The target was peptide deformylase from Bacillota, with this sequence: MAVLDVIKAGHPVLKQVAEPVDYVNKKLRALIDDMAETMYETQGVGLAAPQVAVSKRIIVVDDQVGSGLIALINPEIMHAEGTQVGPEGCLSVPGYFGDVERFERITVKGIDPYNKKVTIKAEGFLARIFQHEIDHLEGHLFIEKATNLRLISDHPEEKEIV

The starting binder was a 121-residue nanobody: QVQLVESGGGLVQPGGSLRLSCAASGITFSLSAVGWYRQAPGKQRELVARSASDGTTEYADSVKGRFTISRDNDKSTVYLQMNSLKPEDTAVYYCNIKEPIAERFKVRDSWGQGTQVTVSS

A model of the two together, with the target as the first chain:
Amino acid sequence: MAVLDVIKAGHPVLKQVAEPVDYVNKKLRALIDDMAETMYETQGVGLAAPQVAVSKRIIVVDDQVGSGLIALINPEIMHAEGTQVGPEGCLSVPGYFGDVERFERITVKGIDPYNKKVTIKAEGFLARIFQHEIDHLEGHLFIEKATNLRLISDHPEEKEIV
Amino acid sequence: QVQLVESGGGLVQPGGSLRLSCAASGITFSLSAVGWYRQAPGKQRELVARSASDGTTEYADSVKGRFTISRDNDKSTVYLQMNSLKPEDTAVYYCNIKEPIAERFKVRDSWGQGTQVTVSS
């Protein structure tokens, strides 16, 4: 497994609509493993394949407080209800965070790394993570939706500890 | 700032019991996953017990039925009740807390300094 480079805002892949995956083979499973390792190495809670310069509809998510690792291919939101407003940040937009309105509860369908159909119900923060990562597959960054966009502190060790 | 204060370790005979405590400050404890890991000399640190933010628990196979994790969100404290202790339970036990940091889309992973548990006849 390898830690991949995370590309930053301005890179054209982040603006592309990611391509669907017809079948998950061994190479894509290896990519998914590398994406998960990259997410954990950065202490992150989500990562989309476009962020590692692969324009495919693949996301990994782990809120690290109970959801466990979820790898989802061709994710689609099938149902959404409620609203929430809360802060988001992104590895591809370093130094900034802002408030983003998202659905409170969602149902997401897709396939797992072994080509099995899955359905996931998420709410609150987990739902926010899924919506954030799915936006990357549509070529959108959270800063397009955010209000009250702010800089992270000049003391990164305090902010990253927090 | 985050502080984790562990207590309750010590020397105990096989078959005995100990209760570990970890009091946390400077975090949103109720939203965090909390747990206990252990490390014996020459071995890798391994999970012992974990409590997810919703209270769901997970145990290592080697301790199921003997150890119980619990948490008191009002006191920001996680406990590990260890019964029927065996020599192979001898290790340094570490408190671990994972707190979501939404503005970073990250988790903050905090560790205690460790408390020694020794099970010896």

Residues are numbered sequentially along each chain, not by an antibody scheme. The site took in the target's loops around Q43 and V65, a strand from P87 to G89, and a helix bearing F125, R128, I129 and H132. The nanobody's CDR3 loop made most of the contacts, while CDR1 and CDR2 met target V65. All structures and changes in binding described here came from computation, not experiment. Each mutant was built on the best design so far, the incumbent, and compared with it.

Changing L to S at position 31, in CDR1, improved predicted binding, and this mutant became the incumbent. Leucine had only grazed target V65, and the small, polar serine did the same, so the contacts did not explain the gain.

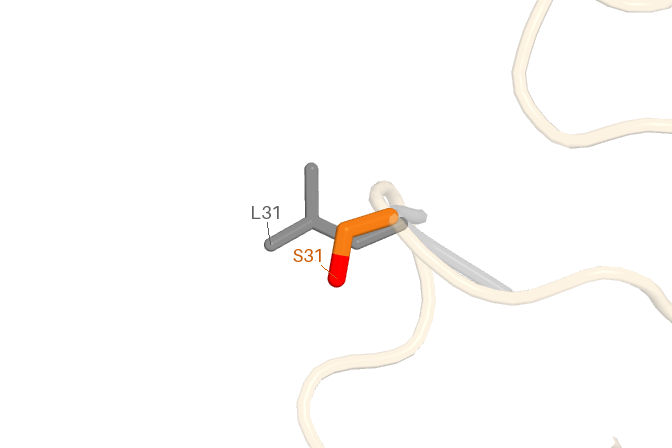
L to S at position 31, with the old side chain gray and the new one orange; target residues, blue in the close-ups, are too distant to appear here. Here and below, any dashes link polar atoms that lie close in one sampled model; the discussion ignores those that don't recur across predictions.

With A to P at position 102, in CDR3, computed binding went down. Alanine had brushed target P87, E88, G89 and F125, whereas proline brushed only P87 and F125. Elsewhere, binder S53, P100 and E103 lost their packing against target V65, F125 and F97, respectively. Proline restricts the backbone and, in this background, may have shifted how the loop sat.

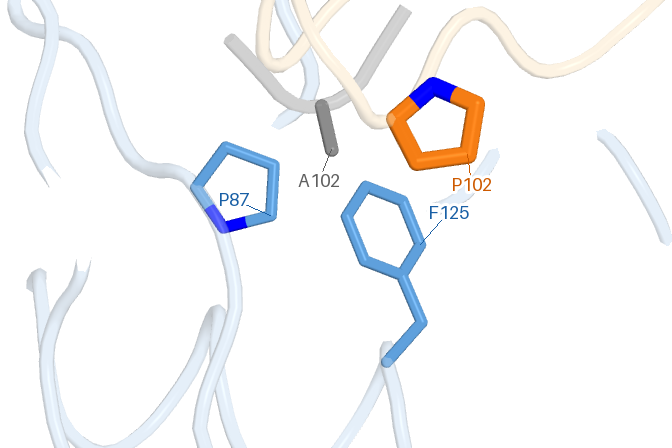
A to P at position 102, beside target P87 and F125.

A double mutant, A to I at position 52 in CDR2 and R to H at position 104 in CDR3, scored far below the incumbent. Binder A52 had lightly touched target V65 and G66, and R104 had rested against target I152. The mutant could not be placed reliably on the target. Added bulk at 52 or the loss of arginine's reach and charge could have been responsible.

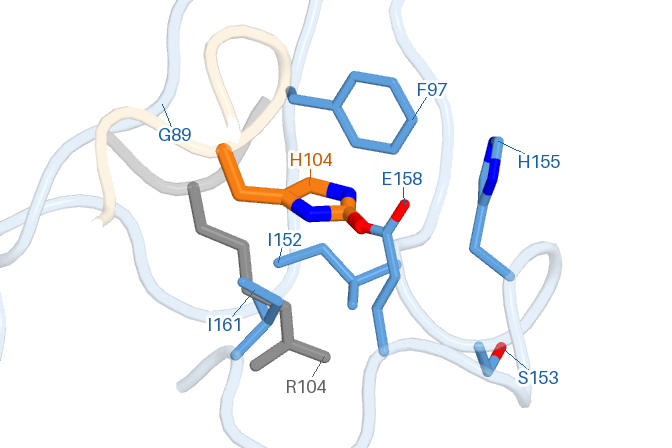
R to H at position 104, with target residues including F97, I152 and E158.

Trimming I to A at position 101, in CDR3, greatly reduced predicted binding and left no dependable model of the complex. Isoleucine had made no consistent contact with the target, so the interface offered no direct explanation. It may have supported the shape of the loop itself.

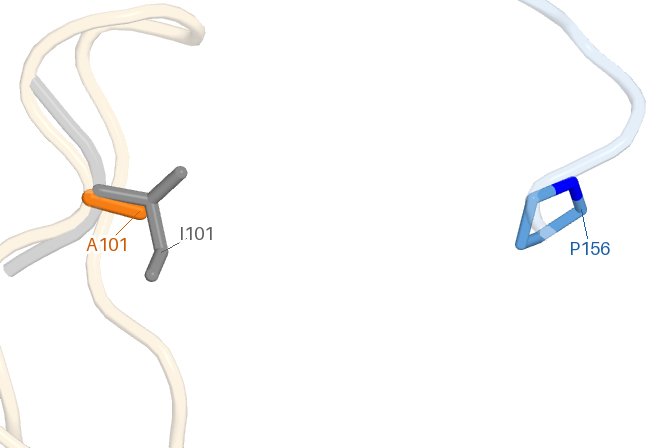
I to A at position 101, near target P156.

The mutant with A to I at position 33, in CDR1, underperformed badly in silico. Alanine's methyl group had sat against target V65, and with isoleucine no clear binding arrangement emerged. There was probably too little room for a larger, branched side chain.

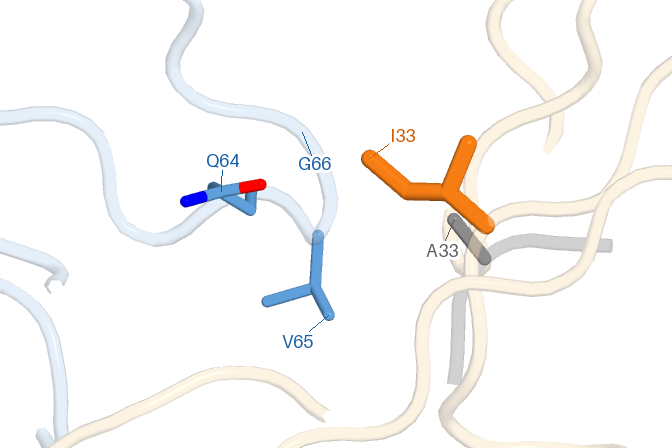
A to I at position 33, with target Q64, V65 and G66.

Two CDR3 mutations, K to N at position 98 and F to I at position 105, together sent computed binding sharply down. Binder K98 had only skimmed target Q64 and V65. Binder F105, however, had nestled among target V45, E88, G89, F125, R128, I129 and H132, with a hydrogen bond between its backbone and that of V45. The mutant's placement was uncertain. Losing the aromatic ring from this pocket was a plausible cause, though neither mutation was tested alone.

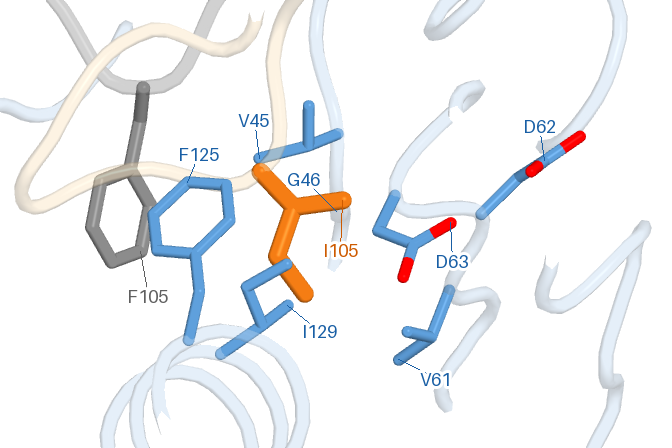
F to I at position 105, laid onto the earlier design's pose, with target residues including V45, F125 and I129.

Substituting A to R at position 102 gave a design that was inferior by the score. Arginine leaned on target F125, which alanine had only brushed, but binder S53 lost its packing with target V65, as did binder P100 with target F125. The long side chain seemed to gain its contact at the expense of others.

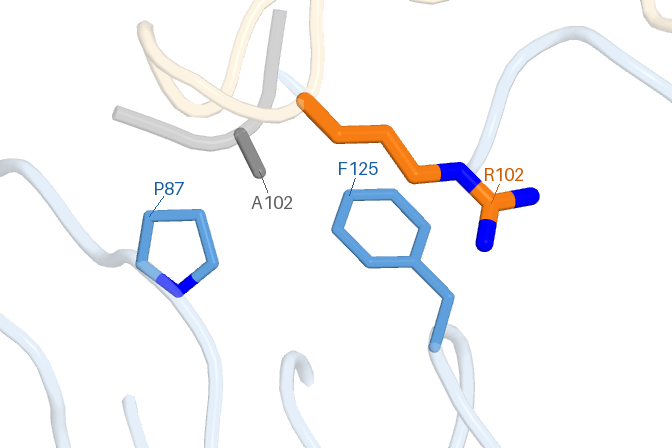
A to R at position 102, beside target P87 and F125.

Pairing A to P at position 33 with F to N at position 105 reduced predicted binding by a wide margin. The nanobody adopted a different pose, in which proline lacked alanine's steady contact with target V65. Asparagine lay against target Q43 and V45, its backbone now bonded to that of Q43 instead of V45, and phenylalanine's contacts with the helix were gone. A small polar amide was probably a poor substitute for the ring, although the proline may also have contributed.

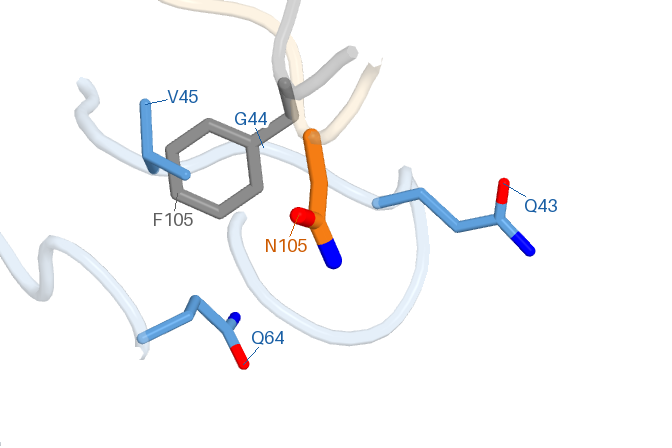
F to N at position 105, with the old binder laid onto the new pose, near target Q43, G44, V45 and Q64.

The mutation R to L at position 104 scored below the incumbent. Leucine kept arginine's contact with target I152 and added E158 and I161, while binder I101 also reached I161. However, binder P100 came away from target F125, and binder E103 pressed against target E158. Bringing two negative charges together while removing a positive one may have outweighed the extra packing.

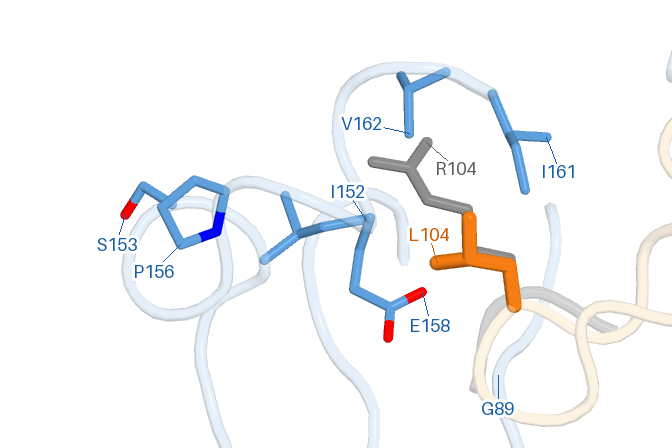
R to L at position 104, with target residues including I152, E158 and I161.

A mutant combining K to R at position 98 with A to P at position 102 outperformed the incumbent in silico, and both mutations were carried forward. Where lysine had made only glancing contact, arginine packed against target Q64 and hydrogen-bonded to it. Proline settled on target F125, and binder K106 gained contact with target G44. Since the proline alone had lowered predicted binding, arginine made the difference in this pairing, probably because its guanidinium group could engage the glutamine. Whether the proline helped once arginine was present remained untested.

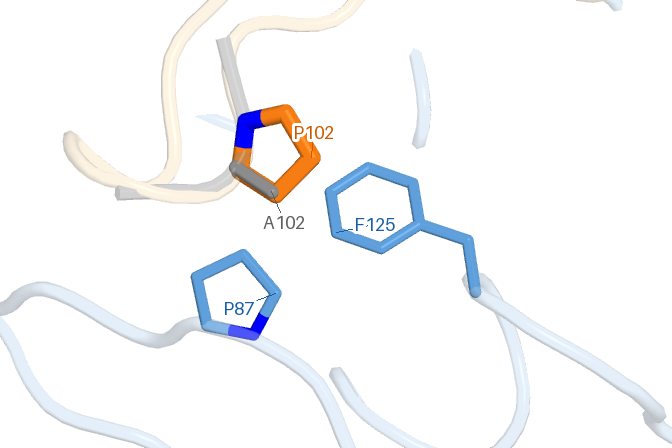
A to P at position 102, beside target P87 and F125.

Reversing a CDR3 charge with K to E at position 106 lowered computed binding steeply. Lysine had lain along target Q43 and G44, and glutamate retained only Q43. That small loss hardly accounted for so large an effect, suggesting that negative charge or shorter reach suited this spot poorly.

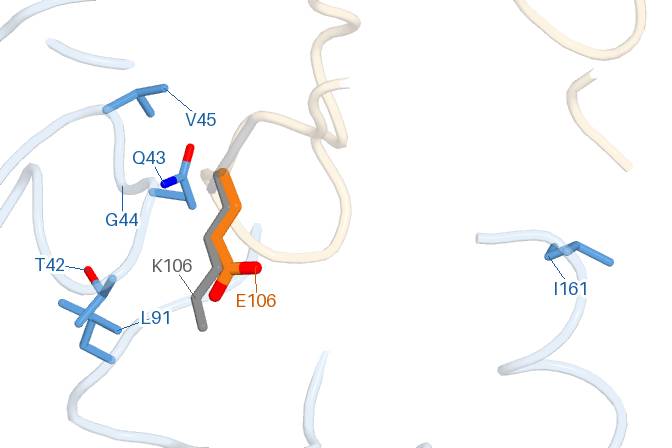
K to E at position 106, with target residues including T42, Q43 and G44.

Together, R to L at position 104 and V to E at position 107, both in CDR3, scored far below the incumbent and yielded no trustworthy pose. Binder R104 had contacted target I152 and E158, while binder V107 had rested on target Q64 and shared a backbone hydrogen bond with Q43. The leucine had already been unfavorable in an earlier background, and replacing the nonpolar valine with an acid may have compounded the harm.

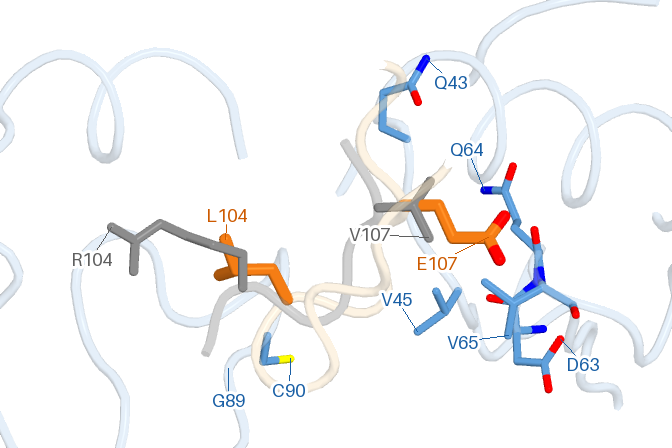
V to E at position 107 and R to L at position 104, laid onto the earlier design's pose, with target residues including Q43, Q64 and G89.

After S to N at position 53, in CDR2, predicted binding was essentially unchanged, and the incumbent stayed. Asparagine preserved the packing and the backbone-to-backbone hydrogen bond with target V65, but lost serine's additional bond to that backbone. Binder K106 gained a hydrogen bond to the backbone of target T42, perhaps offsetting the loss.

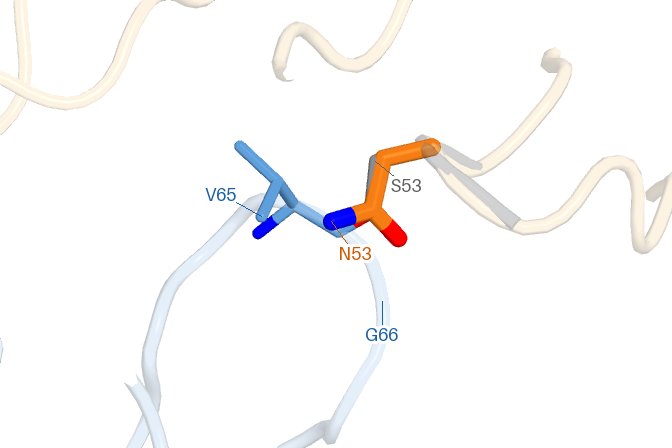
S to N at position 53, beside target V65 and G66.

Exchanging P to I at position 102 proved far inferior by the score. Isoleucine still met target F125, but binder P100 lost that same partner, and binder K106 lost target G44. By this stage, the loop may have relied on proline's compact, rigid ring to position its neighbors.

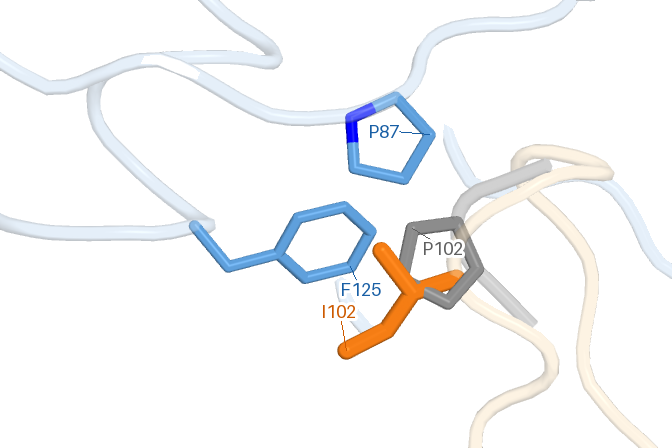
P to I at position 102, beside target P87 and F125.

The mutant carrying K to R at position 106 scored about level with the incumbent and was not kept. Arginine lay against target Q43 and G44 just as lysine had. Set beside the glutamate result, this suggested that either long, positively charged side chain would serve.

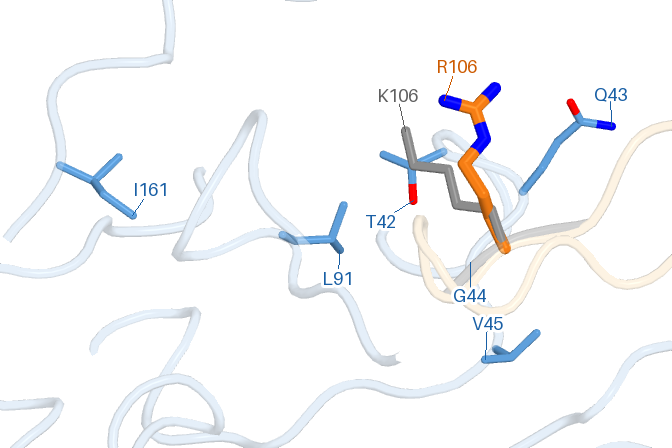
K to R at position 106, with target residues including Q43, G44 and L91.

Combining S to N at position 53 with K to R at position 106 left computed binding about the same, so neither was adopted. Asparagine again held its packing and backbone pairing with target V65 without serine's extra bond, and arginine stayed on target Q43 and G44. The two tolerated changes showed no sign of reinforcing each other.

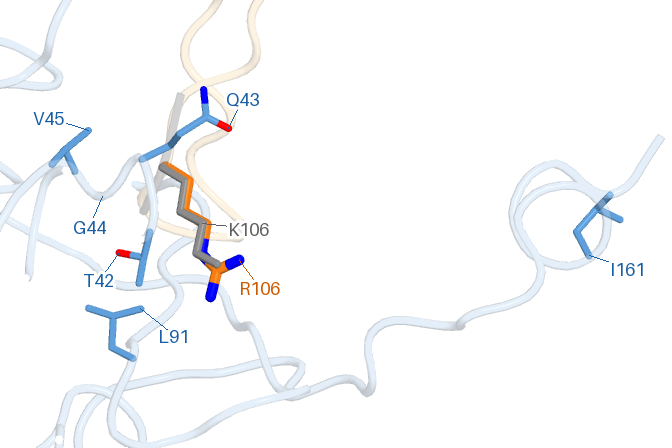
K to R at position 106 in the double mutant, with target residues including T42, Q43 and G44.

With E to Y at position 103, in CDR3, predicted binding improved, and the mutant became the incumbent. Glutamate had contacted target P87 and F97. Tyrosine kept both, extended to target I152, H155, E157 and E158, and hydrogen-bonded to E158. Its broad ring and hydroxyl probably suited this mixed nonpolar and acidic patch better than another negative charge did.

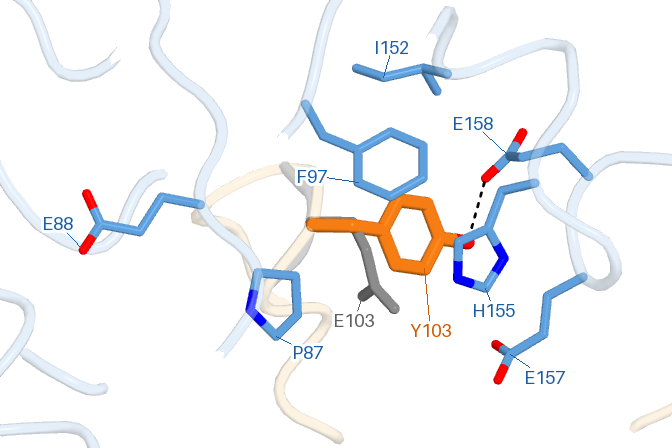
E to Y at position 103, with target residues including P87, F97, I152, H155, E157 and E158.

That design was the best overall and scored far above the starting nanobody. It carried L to S at position 31, K to R at position 98, A to P at position 102 and E to Y at position 103, and its interface was predicted with confidence.

Its sequence was: QVQLVESGGGLVQPGGSLRLSCAASGITFSSSAVGWYRQAPGKQRELVARSASDGTTEYADSVKGRFTISRDNDKSTVYLQMNSLKPEDTAVYYCNIREPIPYRFKVRDSWGQGTQVTVSS

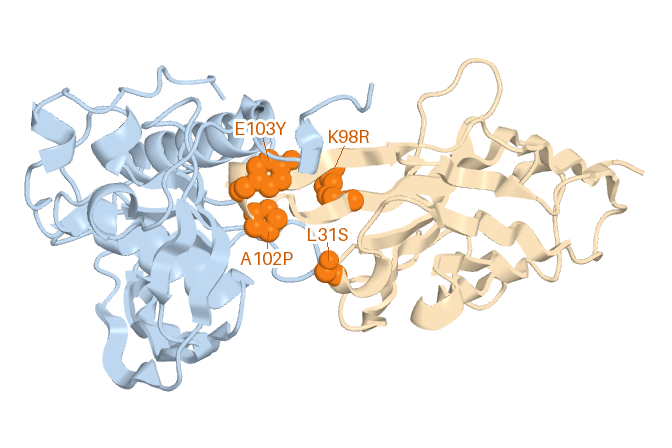
The whole final complex, with the target pale blue, the binder pale orange and the side chains that differ from the start as orange spheres.

The predictions favored a binder whose CDR3 presented two aromatic residues: F105 in the pocket lined by target V45, F125, I129 and H132, and Y103 across the patch from target P87 to E158. Around them, they favored long, basic side chains. In the final model, binder R98 hydrogen-bonded to target Q64, binder R104 formed a salt bridge with target E158, and binder K106, where arginine did about as well, followed the target loop from T42 to G44. The backbones of binder F105 and V107 paired with those of target V45 and Q43.

Compact residues completed the preferred interface. Binder P100 and P102 sat on target F125, with P102 favored only in the company of R98, while alanine at 33 and serine or asparagine at 53 met target V65. Binder S31 and I101 were also preferred, despite making little or no contact. The predictions argued against bulk at binder positions 33 and 102, trimming I101, acids at 103 and 106, and leucine at 104. Less directly, since the evidence came from double mutants, they also argued against giving up the ring at 105 or placing an acid at 107.